# Reshaping a nanobody against MIB2

The target is the MIB/HERC2 domain of the chicken E3 ubiquitin-protein ligase MIB2.

Target sequence: MDLDPYASMQVGMRVVRGVDWKWGSQDSGEGNVGTVVEIGRTGSPTTPDKTVVVQWDQGNRTNYRTGFQGAYDLLLYDNA

Starting nanobody sequence: EVQLVESGGGLVQPGGSLRLSCAASGFTFSSHIMSWVRQAPGKGLEWVATINEEGDGTDYVDSVKGRFTISRDNAKKSLYLQMNSLRAEDTAVYYCAKAVYIYSTADYRGQGTLVTVSS

Predicted complex (target, then binder):
């Protein structure tokens, strides 16, 4: 019941735009995949806690919410 | 020669409104996400709001949601912050920033404009 899929976010995980996405075409469109390249931390001036940096396969690199202020920009992409 | 020039700050009573402007030059404005960050007296930088390249994506620090509105005009190379229902805790120097990451305070920023909210 208390599972939080973002609690175990790790560098190398694959993601797609999520339920709270509002960043337009930064991912080059819905369904495109990116890779988590950095995990945010408390006190970081560039990537705060509950955000991660994503490198989109067909797009830019910037940070996104994984719970920051209660919102989620990303979903985990299942490519097992 | 990137330049960001903030304006529109001033002294206002609690509950009042101000509109901040930022004139940008020296880079392709429409290709960059833009942010407002602020620094209250004696405090560190706080991220306030970010707007995406097209202007159709925004986010705000929770303490200003519903009161502040970030906007941009790419033709005029300008960034704006409409601040309504101002509170004493909004007192700060406000900076326009050429952002790399959406949620960041470490970006290039202008000289700032002072907003003082006081009775």
């Amino acid at each position: 019941m208390d599972l939080d899929p973002y609690a175990s976010m790790q560098v190398g995980m694959r993601v797609v735009r999520g339920v709270d996405w509002k960043w337009g075409s930064q991912d080059s469109g819905e369904g495109n995949v990116g890779t988590v390249v950095e995990i945010g931390r408390t006190g970081s001036p560039t990537t705060p806690d509950k955000t991660v940096v994503v490198q989109w396969d067909q797009g830019n690199r910037t940070n996104y919410r994984t719970g920051f202020q209660g919102a989620y920009d990303l979903l985990l992409y299942d490519n097992a | 020669e990137v330049q960001l020039v903030e304006s529109g700050g001033g002294l206002v009573q609690p509950g009042g409104s101000l509109r901040l402007s930022c004139a940008a030059s020296g880079f392709t404005f429409s290709s960059h996400i833009m942010s407002w960050v602020r620094q209250a007296p004696g405090k560190g930088l706080e991220w306030v709001a970010t707007i995406n390249e097209e202007g159709d994506g925004t986010d705000y620090v929770d303490s200003v949601k519903g009161r502040f509105t970030i906007s941009r005009d790419n033709a005029k190379k300008s960034l704006y912050l409409q601040m309504n229902s101002l509170r004493a805790e909004d007192t700060a120097v406000y900076y326009c920033a050429k952002a790399v990451y959406i949620y960041s305070t470490a970006d290039y920023r202008g000289q700032g404009t002072l907003v003082t909210v006081s009775s």

Every structure and outcome described here is a computed prediction that no measurement has verified.

## Step 1

We swap the binder's glutamate 53 to glutamine and threonine 105 to leucine. Glu53, in CDR2, hydrogen-bonds to target Gln26, while Thr105, in CDR3, shares a backbone hydrogen bond with target Pro45.

The swaps are predicted to spare affinity, so the starting design remains our reference, the best so far. Both bonds survive and Leu105 rests against the proline, although binder Val100 and Ser104 lose contacts. Position 53 apparently needs no charge to hold its partner.

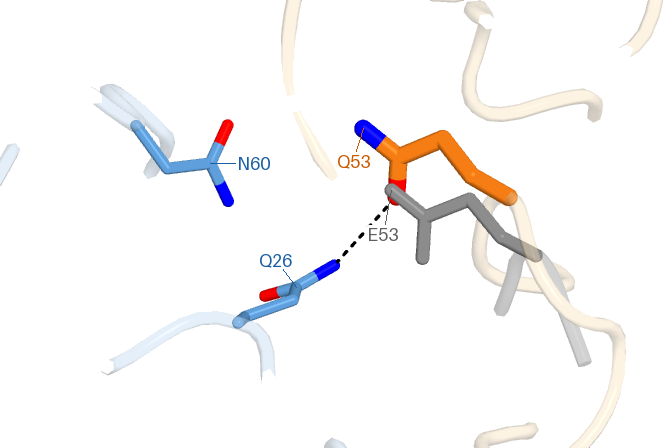
Glutamate 53 to glutamine, with the old side chain gray, the new one orange, and target Gln26 and Asn60 blue. In every panel, a dashed line is a polar contact in that particular model; the discussion ignores those that don't recur across predictions.

## Step 2

We swap asparagine 52 to tryptophan, glutamate 54 to tyrosine and threonine 105 to isoleucine. In CDR2, Asn52 touches target Trp23 and Glu54 hydrogen-bonds to target Ser25; Thr105 bonds to target Pro45.

With these included, the binder is expected to track the reference closely, and none is kept. Trp52 spreads along the target from Trp23 to Gln26, but Tyr54 finds no steady partner and binder Glu53 loses its bond. Gains and losses may cancel.

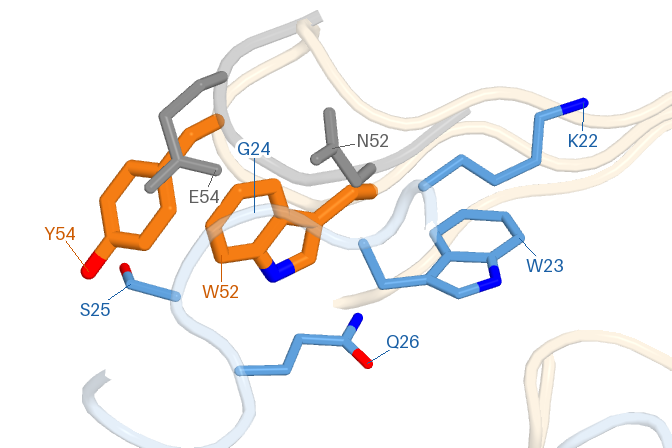
Asparagine 52 to tryptophan and glutamate 54 to tyrosine, beside target Lys22 through Gln26.

## Step 3

We swap glutamate 53 to glutamine, valine 100 to glutamine and threonine 105 to leucine. The old residues hydrogen-bond to target Gln26, Thr62 and Pro45 respectively, the CDR3 pair through their backbones.

This pushes predicted binding slightly upward, and all three swaps enter the reference. Gln53 and Leu105 behave as in step 1, while Gln100 only grazes target Thr46, Arg61 and Thr62. Since Gln100 is the sole difference from that step, it likely supplies the gain, though its contacts do not explain how.

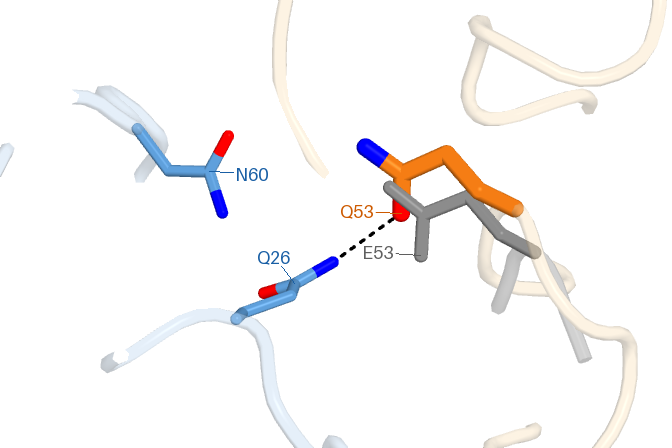
Glutamate 53 to glutamine, near target Gln26 and Asn60.

## Step 4

We swap asparagine 52 to tryptophan and aspartate 59 to glutamate. Both old CDR2 residues touch target Trp23, and Asp59 forms salt bridges with target Lys22 and Arg65.

The pair is predicted to render the binder far less potent than the reference, and is dropped. No reliable bound arrangement emerges, leaving no contacts to read. Because Trp52 is tolerated in step 2, suspicion falls on Glu59, whose extra carbon may misplace the charge.

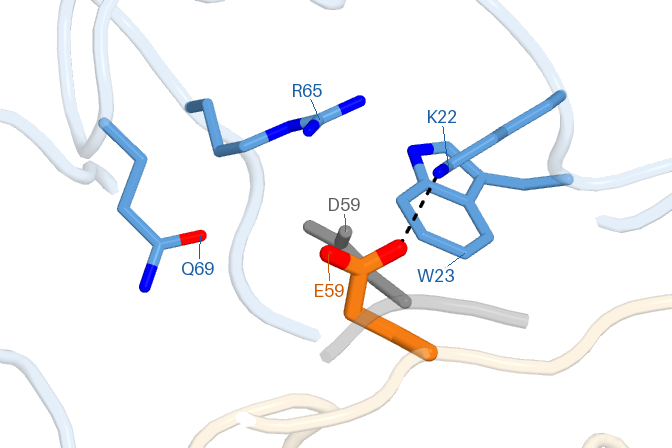
Aspartate 59 to glutamate, among target Lys22, Trp23, Arg65 and Gln69.

## Step 5

We swap histidine 32 to tyrosine, threonine 58 to serine and leucine 105 to threonine. His32, in CDR1, has no steady partner, the Thr58 backbone in CDR2 bonds to target Lys22, and Leu105 leans on target Pro45.

By prediction, this variant probably binds the same as the reference, which stands. Tyr32 stays clear of the target, Ser58 keeps the backbone bond, and Thr105 trades nonpolar contact for a hydrogen bond. Backbone bonds can plausibly survive such modest side-chain changes.

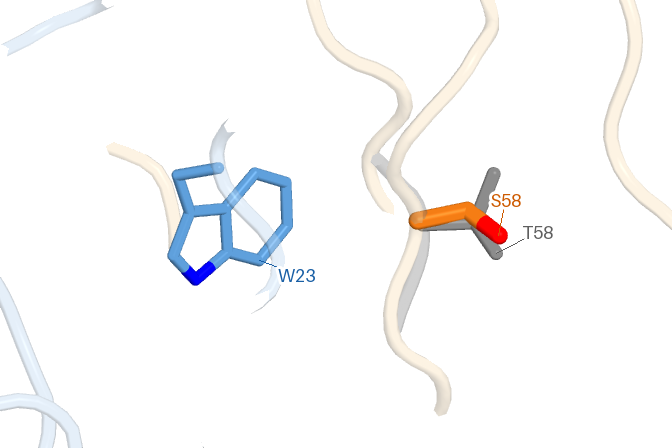
Threonine 58 to serine, beside target Trp23.

## Step 6

We swap leucine 105 to threonine and alanine 106 to glycine. Both CDR3 residues lie against target Pro45 and bond to its backbone.

The predicted outcome is a slight loss of affinity, so neither is kept. Thr105 hydrogen-bonds to the proline's backbone, but Gly106 hardly reaches it, and binder Lys65 approaches the like-charged target Lys22. Less nonpolar cover and a looser loop may account for the dip.

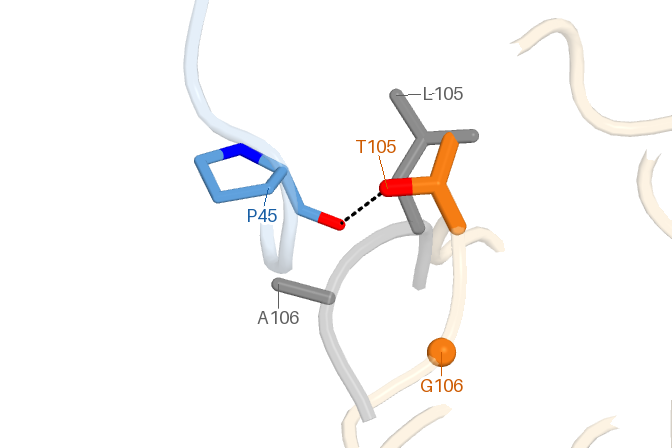
Leucine 105 to threonine and alanine 106 to glycine, at target Pro45.

## Step 7

We swap isoleucine 33 to tyrosine and leucine 105 to methionine. Ile33, in CDR1, brushes target Gln26 and Thr62, and Leu105 covers target Pro45.

The swaps severely compromise modelled affinity and are discarded. Met105 preserves leucine's contacts, and Tyr33 hydrogen-bonds to target Gln26 and Asn60. However, binder Asn52 and Gln53 lose their partners, and binder Lys65 nears target Arg65. The bulky ring may crowd CDR2 aside, making new bonds at its neighbours' expense.

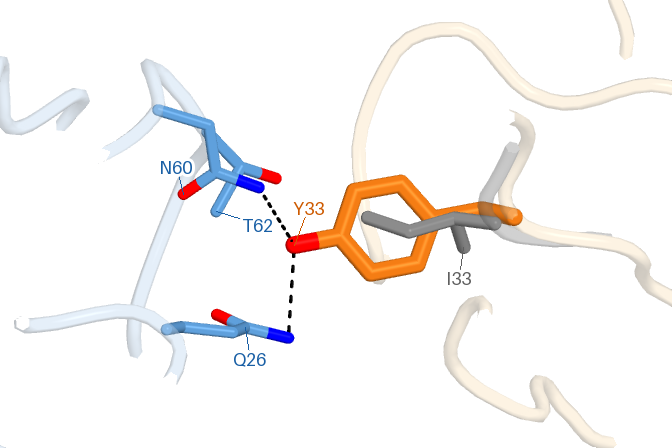
Isoleucine 33 to tyrosine, with target Gln26, Asn60 and Thr62.

## Step 8

We swap glutamine 53 to leucine and tyrosine 101 to asparagine. Gln53 bonds to target Gln26, while Tyr101, in CDR3, lies across target Thr46, Val53, Arg61, Thr62 and Asn63.

With both included, the binder is expected to outbind the reference, and it takes over that role. Leu53 makes no steady contact. Asn101 still touches target Asn63 and hydrogen-bonds to target Thr47 and the Thr46 backbone. A small amide may suit this polar loop, although neither swap is tested alone.

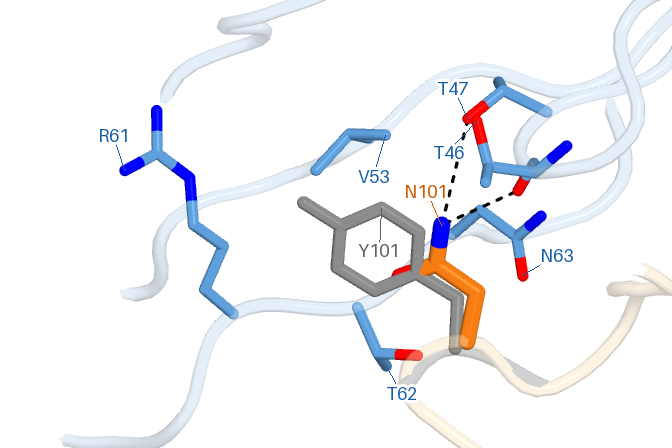
Tyrosine 101 to asparagine, among target Thr46, Thr47, Val53 and Asn63.

## Step 9

We swap asparagine 101 to tyrosine and alanine 106 to glycine. Asn101 bonds to target Thr46 and Thr47, and Ala106 now only skims target Pro45.

Basically, predicted binding moves nowhere, and the reference holds. Tyr101 exchanges the hydrogen bonds for broad contact with target Thr46, Val53, Thr62 and Asn63, while Gly106 has little to lose. The ring's wider footprint may compensate here.

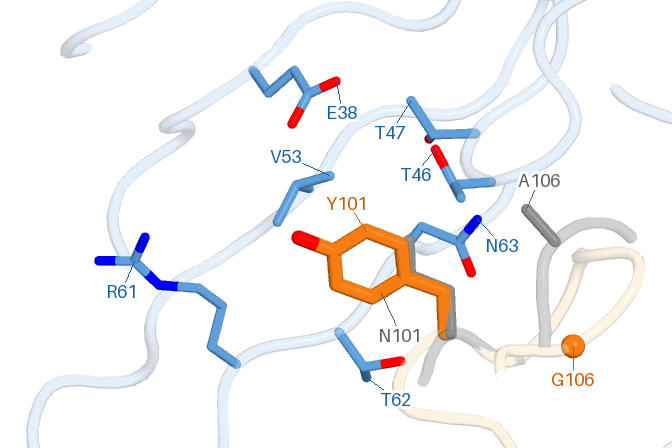
Asparagine 101 to tyrosine and alanine 106 to glycine, with target Thr46, Thr47, Val53 and Asn63.

## Step 10

We swap asparagine 101 to tyrosine and leucine 105 to threonine. The old residues meet the same target loop, Asn101 at Thr46 and Thr47 and Leu105 at Pro45.

The prediction is that this probably leaves the binder less potent than the reference, which stays. Tyr101 sits as in step 9, Thr105 replaces nonpolar contact with a hydrogen bond, and binder Tyr103 leaves target Thr51. Each swap is tolerated in other company, so altering both holds on this loop may be the cost.

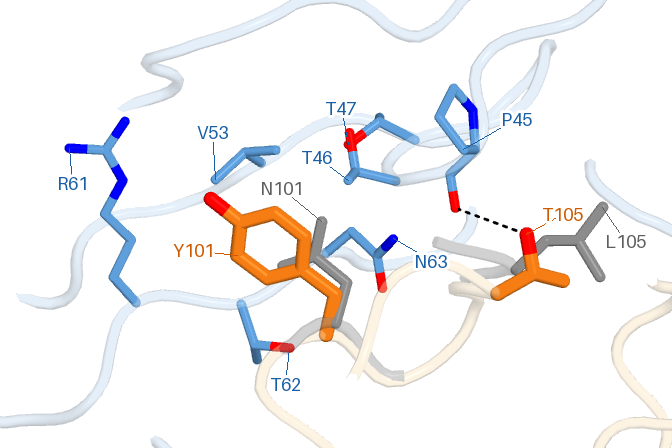
Asparagine 101 to tyrosine and leucine 105 to threonine, near target Pro45, Thr46 and Thr47.

## Step 11

We swap aspartate 59 to valine, asparagine 101 to methionine and isoleucine 102 to asparagine. Asp59 pairs with target Lys22 and Arg65, and Asn101 bonds to target Thr46 and Thr47. Ile102, in CDR3, nestles among target Trp23, Thr62 and Tyr64.

Relative to the reference, this variant is computed to bind far worse, and is set aside. Val59 forms no salt bridges, Met101 loses the loop bonds, and Asn102 gains hydrogen bonds but leaves target Tyr64. Unpaired positive charges and an amide in an aromatic niche are plausible causes that this step cannot separate.

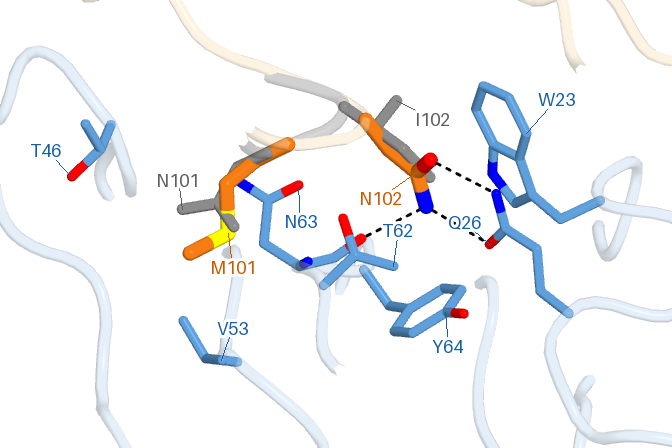
Isoleucine 102 to asparagine and asparagine 101 to methionine, with target Trp23, Thr62, Asn63 and Tyr64.

## Step 12

We swap asparagine 52 to leucine and leucine 53 to glutamine. Asn52 touches target Trp23, while Leu53 has no steady partner.

The predicted outcome is a gain of affinity, and both swaps join the reference. Leu52 contacts target Trp23 and Gln26, Gln53 recovers its bond to that glutamine, and binder Tyr103 also reaches the tryptophan. Leucine likely suits the nonpolar ring, with the amide next door serving the polar partner.

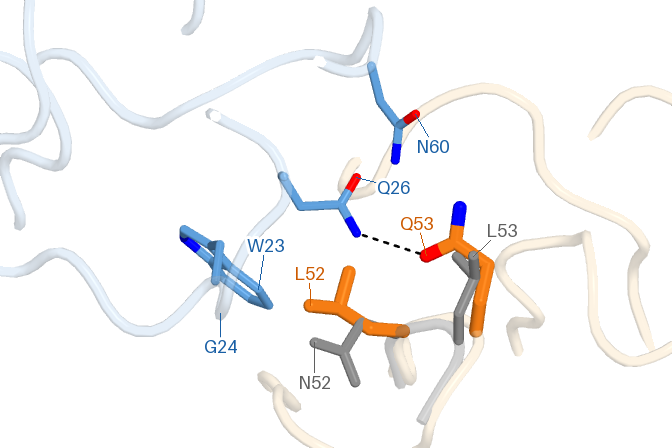
Asparagine 52 to leucine and leucine 53 to glutamine, beside target Trp23 and Gln26.

## Step 13

We swap leucine 52 to asparagine, threonine 58 to serine and asparagine 101 to tyrosine. Leu52 lies on target Trp23 and Gln26, while Thr58 and Asn101 bond to target Lys22 and Thr46 respectively.

The swaps sharply reduce predicted affinity, and none is kept. Ser58 retains its bond and Tyr101 regains its broad footprint, but Asn52 misses target Gln26 and binder Tyr103 leaves target Trp23. Since Ser58 and Tyr101 each appear in neutral variants, losing Leu52 is the likeliest cause.

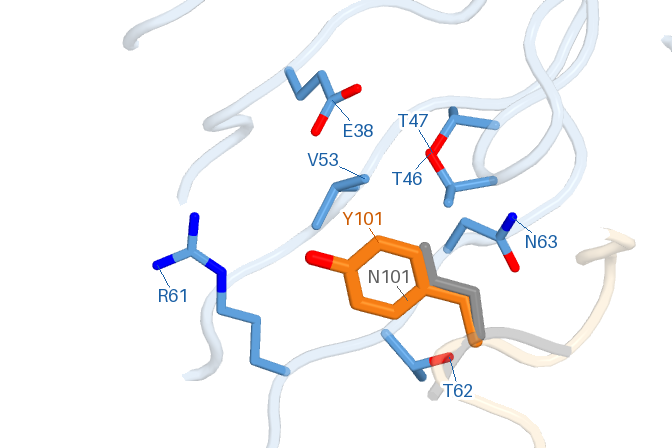
Asparagine 101 to tyrosine, among target Thr46, Val53, Arg61, Thr62 and Asn63.

## Step 14

We swap glutamine 100 to aspartate and asparagine 101 to tyrosine. The Gln100 backbone bonds to target Thr62, and Asn101 meets target Thr46 and Asn63.

Carrying both, the binder is expected to stay level with the reference, which we retain. Asp100 only grazes target Arg61 and Thr62, Tyr101 spreads out as before, and binder Ser104 and Ala106 engage target Pro45. This suggests that Tyr101 alone does not explain step 13.

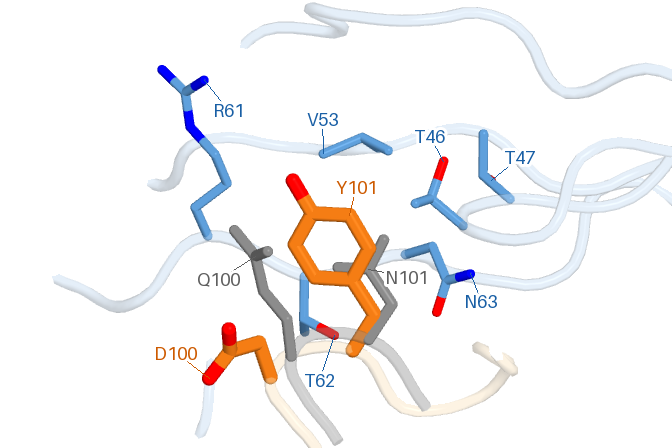
Glutamine 100 to aspartate and asparagine 101 to tyrosine, near target Thr46, Arg61 and Thr62.

## Step 15

We swap threonine 58 to methionine and isoleucine 102 to histidine. Thr58 bonds to target Lys22, while Ile102 touches target Trp23 and makes backbone bonds to target Thr62 and Asn63.

The pair pushes modelled binding downward and is dropped. Met58 loses the bond to the lysine. His102 still meets the tryptophan and adds target Tyr64, but neither it nor binder Gln100 bonds to target Thr62. The ring may shift CDR3 along this strand, though either swap could be responsible.

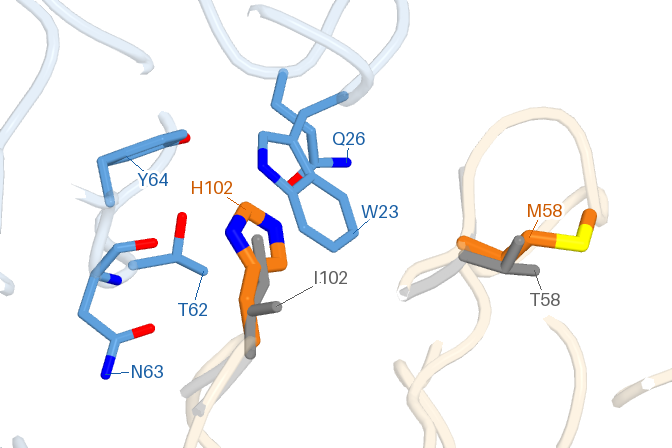
Isoleucine 102 to histidine and threonine 58 to methionine, with target Trp23, Thr62, Asn63 and Tyr64.

## Step 16

We swap leucine 52 to asparagine and threonine 58 to tyrosine. Leu52 covers target Trp23 and Gln26, and the Thr58 backbone holds target Lys22.

These swaps are predicted to render the binder far less potent, so the reference is unchanged. Tyr58 keeps the backbone bond, while Asn52 again misses target Gln26. The echo of step 13 points to position 52, although tyrosine's bulk may contribute.

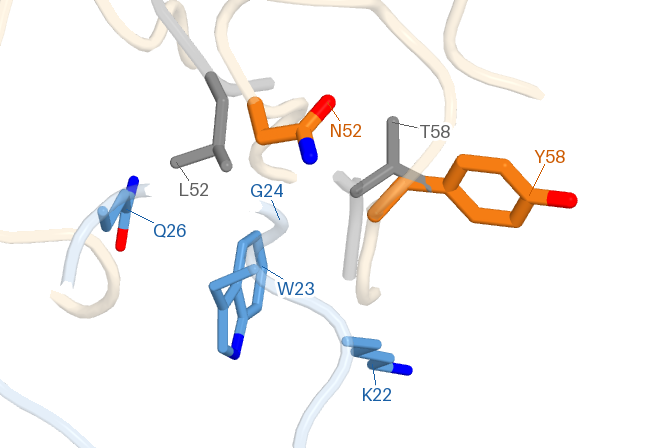
Leucine 52 to asparagine and threonine 58 to tyrosine, beside target Lys22, Trp23 and Gln26.

## What this target wants

The best design overall comes from step 12 and is predicted to bind far better than the start. It carries asparagine 52 to leucine, glutamate 53 to glutamine, valine 100 to glutamine, tyrosine 101 to asparagine and threonine 105 to leucine.

Final sequence: EVQLVESGGGLVQPGGSLRLSCAASGFTFSSHIMSWVRQAPGKGLEWVATILQEGDGTDYVDSVKGRFTISRDNAKKSLYLQMNSLRAEDTAVYYCAKAQNIYSLADYRGQGTLVTVSS

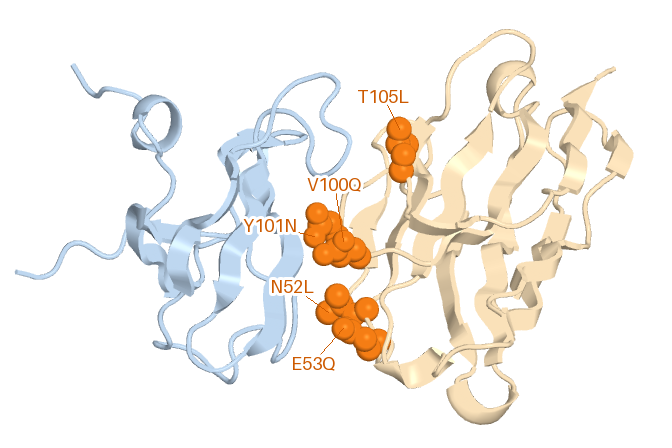
The final complex, with the target pale blue, the binder pale orange and side chains that differ from the start as orange spheres.

The predictions favor a nonpolar collar around target Trp23, formed by binder Leu52, Ile102 and Tyr103, and a CDR3 backbone bonded to the target strand at Thr62 and Asn63. They also favor a short acid, Asp59, facing target Lys22 and Arg65. Binder Tyr103 and the framework's Trp47 meet target Phe68, and binder Tyr60 and Asp62 hold target Gln69, though none of these is varied.

At the edges, preferences are milder: binder Gln53 to bond with target Gln26, glutamine at 100, Asn101 beside target Thr46, and Leu105 over target Pro45. Tyrosine at 101 or threonine at 105 can serve in some combinations, and a small threonine or serine fits at 58.

The predictions disfavor variants that return binder position 52 to asparagine, lengthen or neutralize Asp59, put a polar side chain at 102, or add bulk at 33 or 58. Each of these warnings comes from combined swaps, so the blame on any single position remains an inference.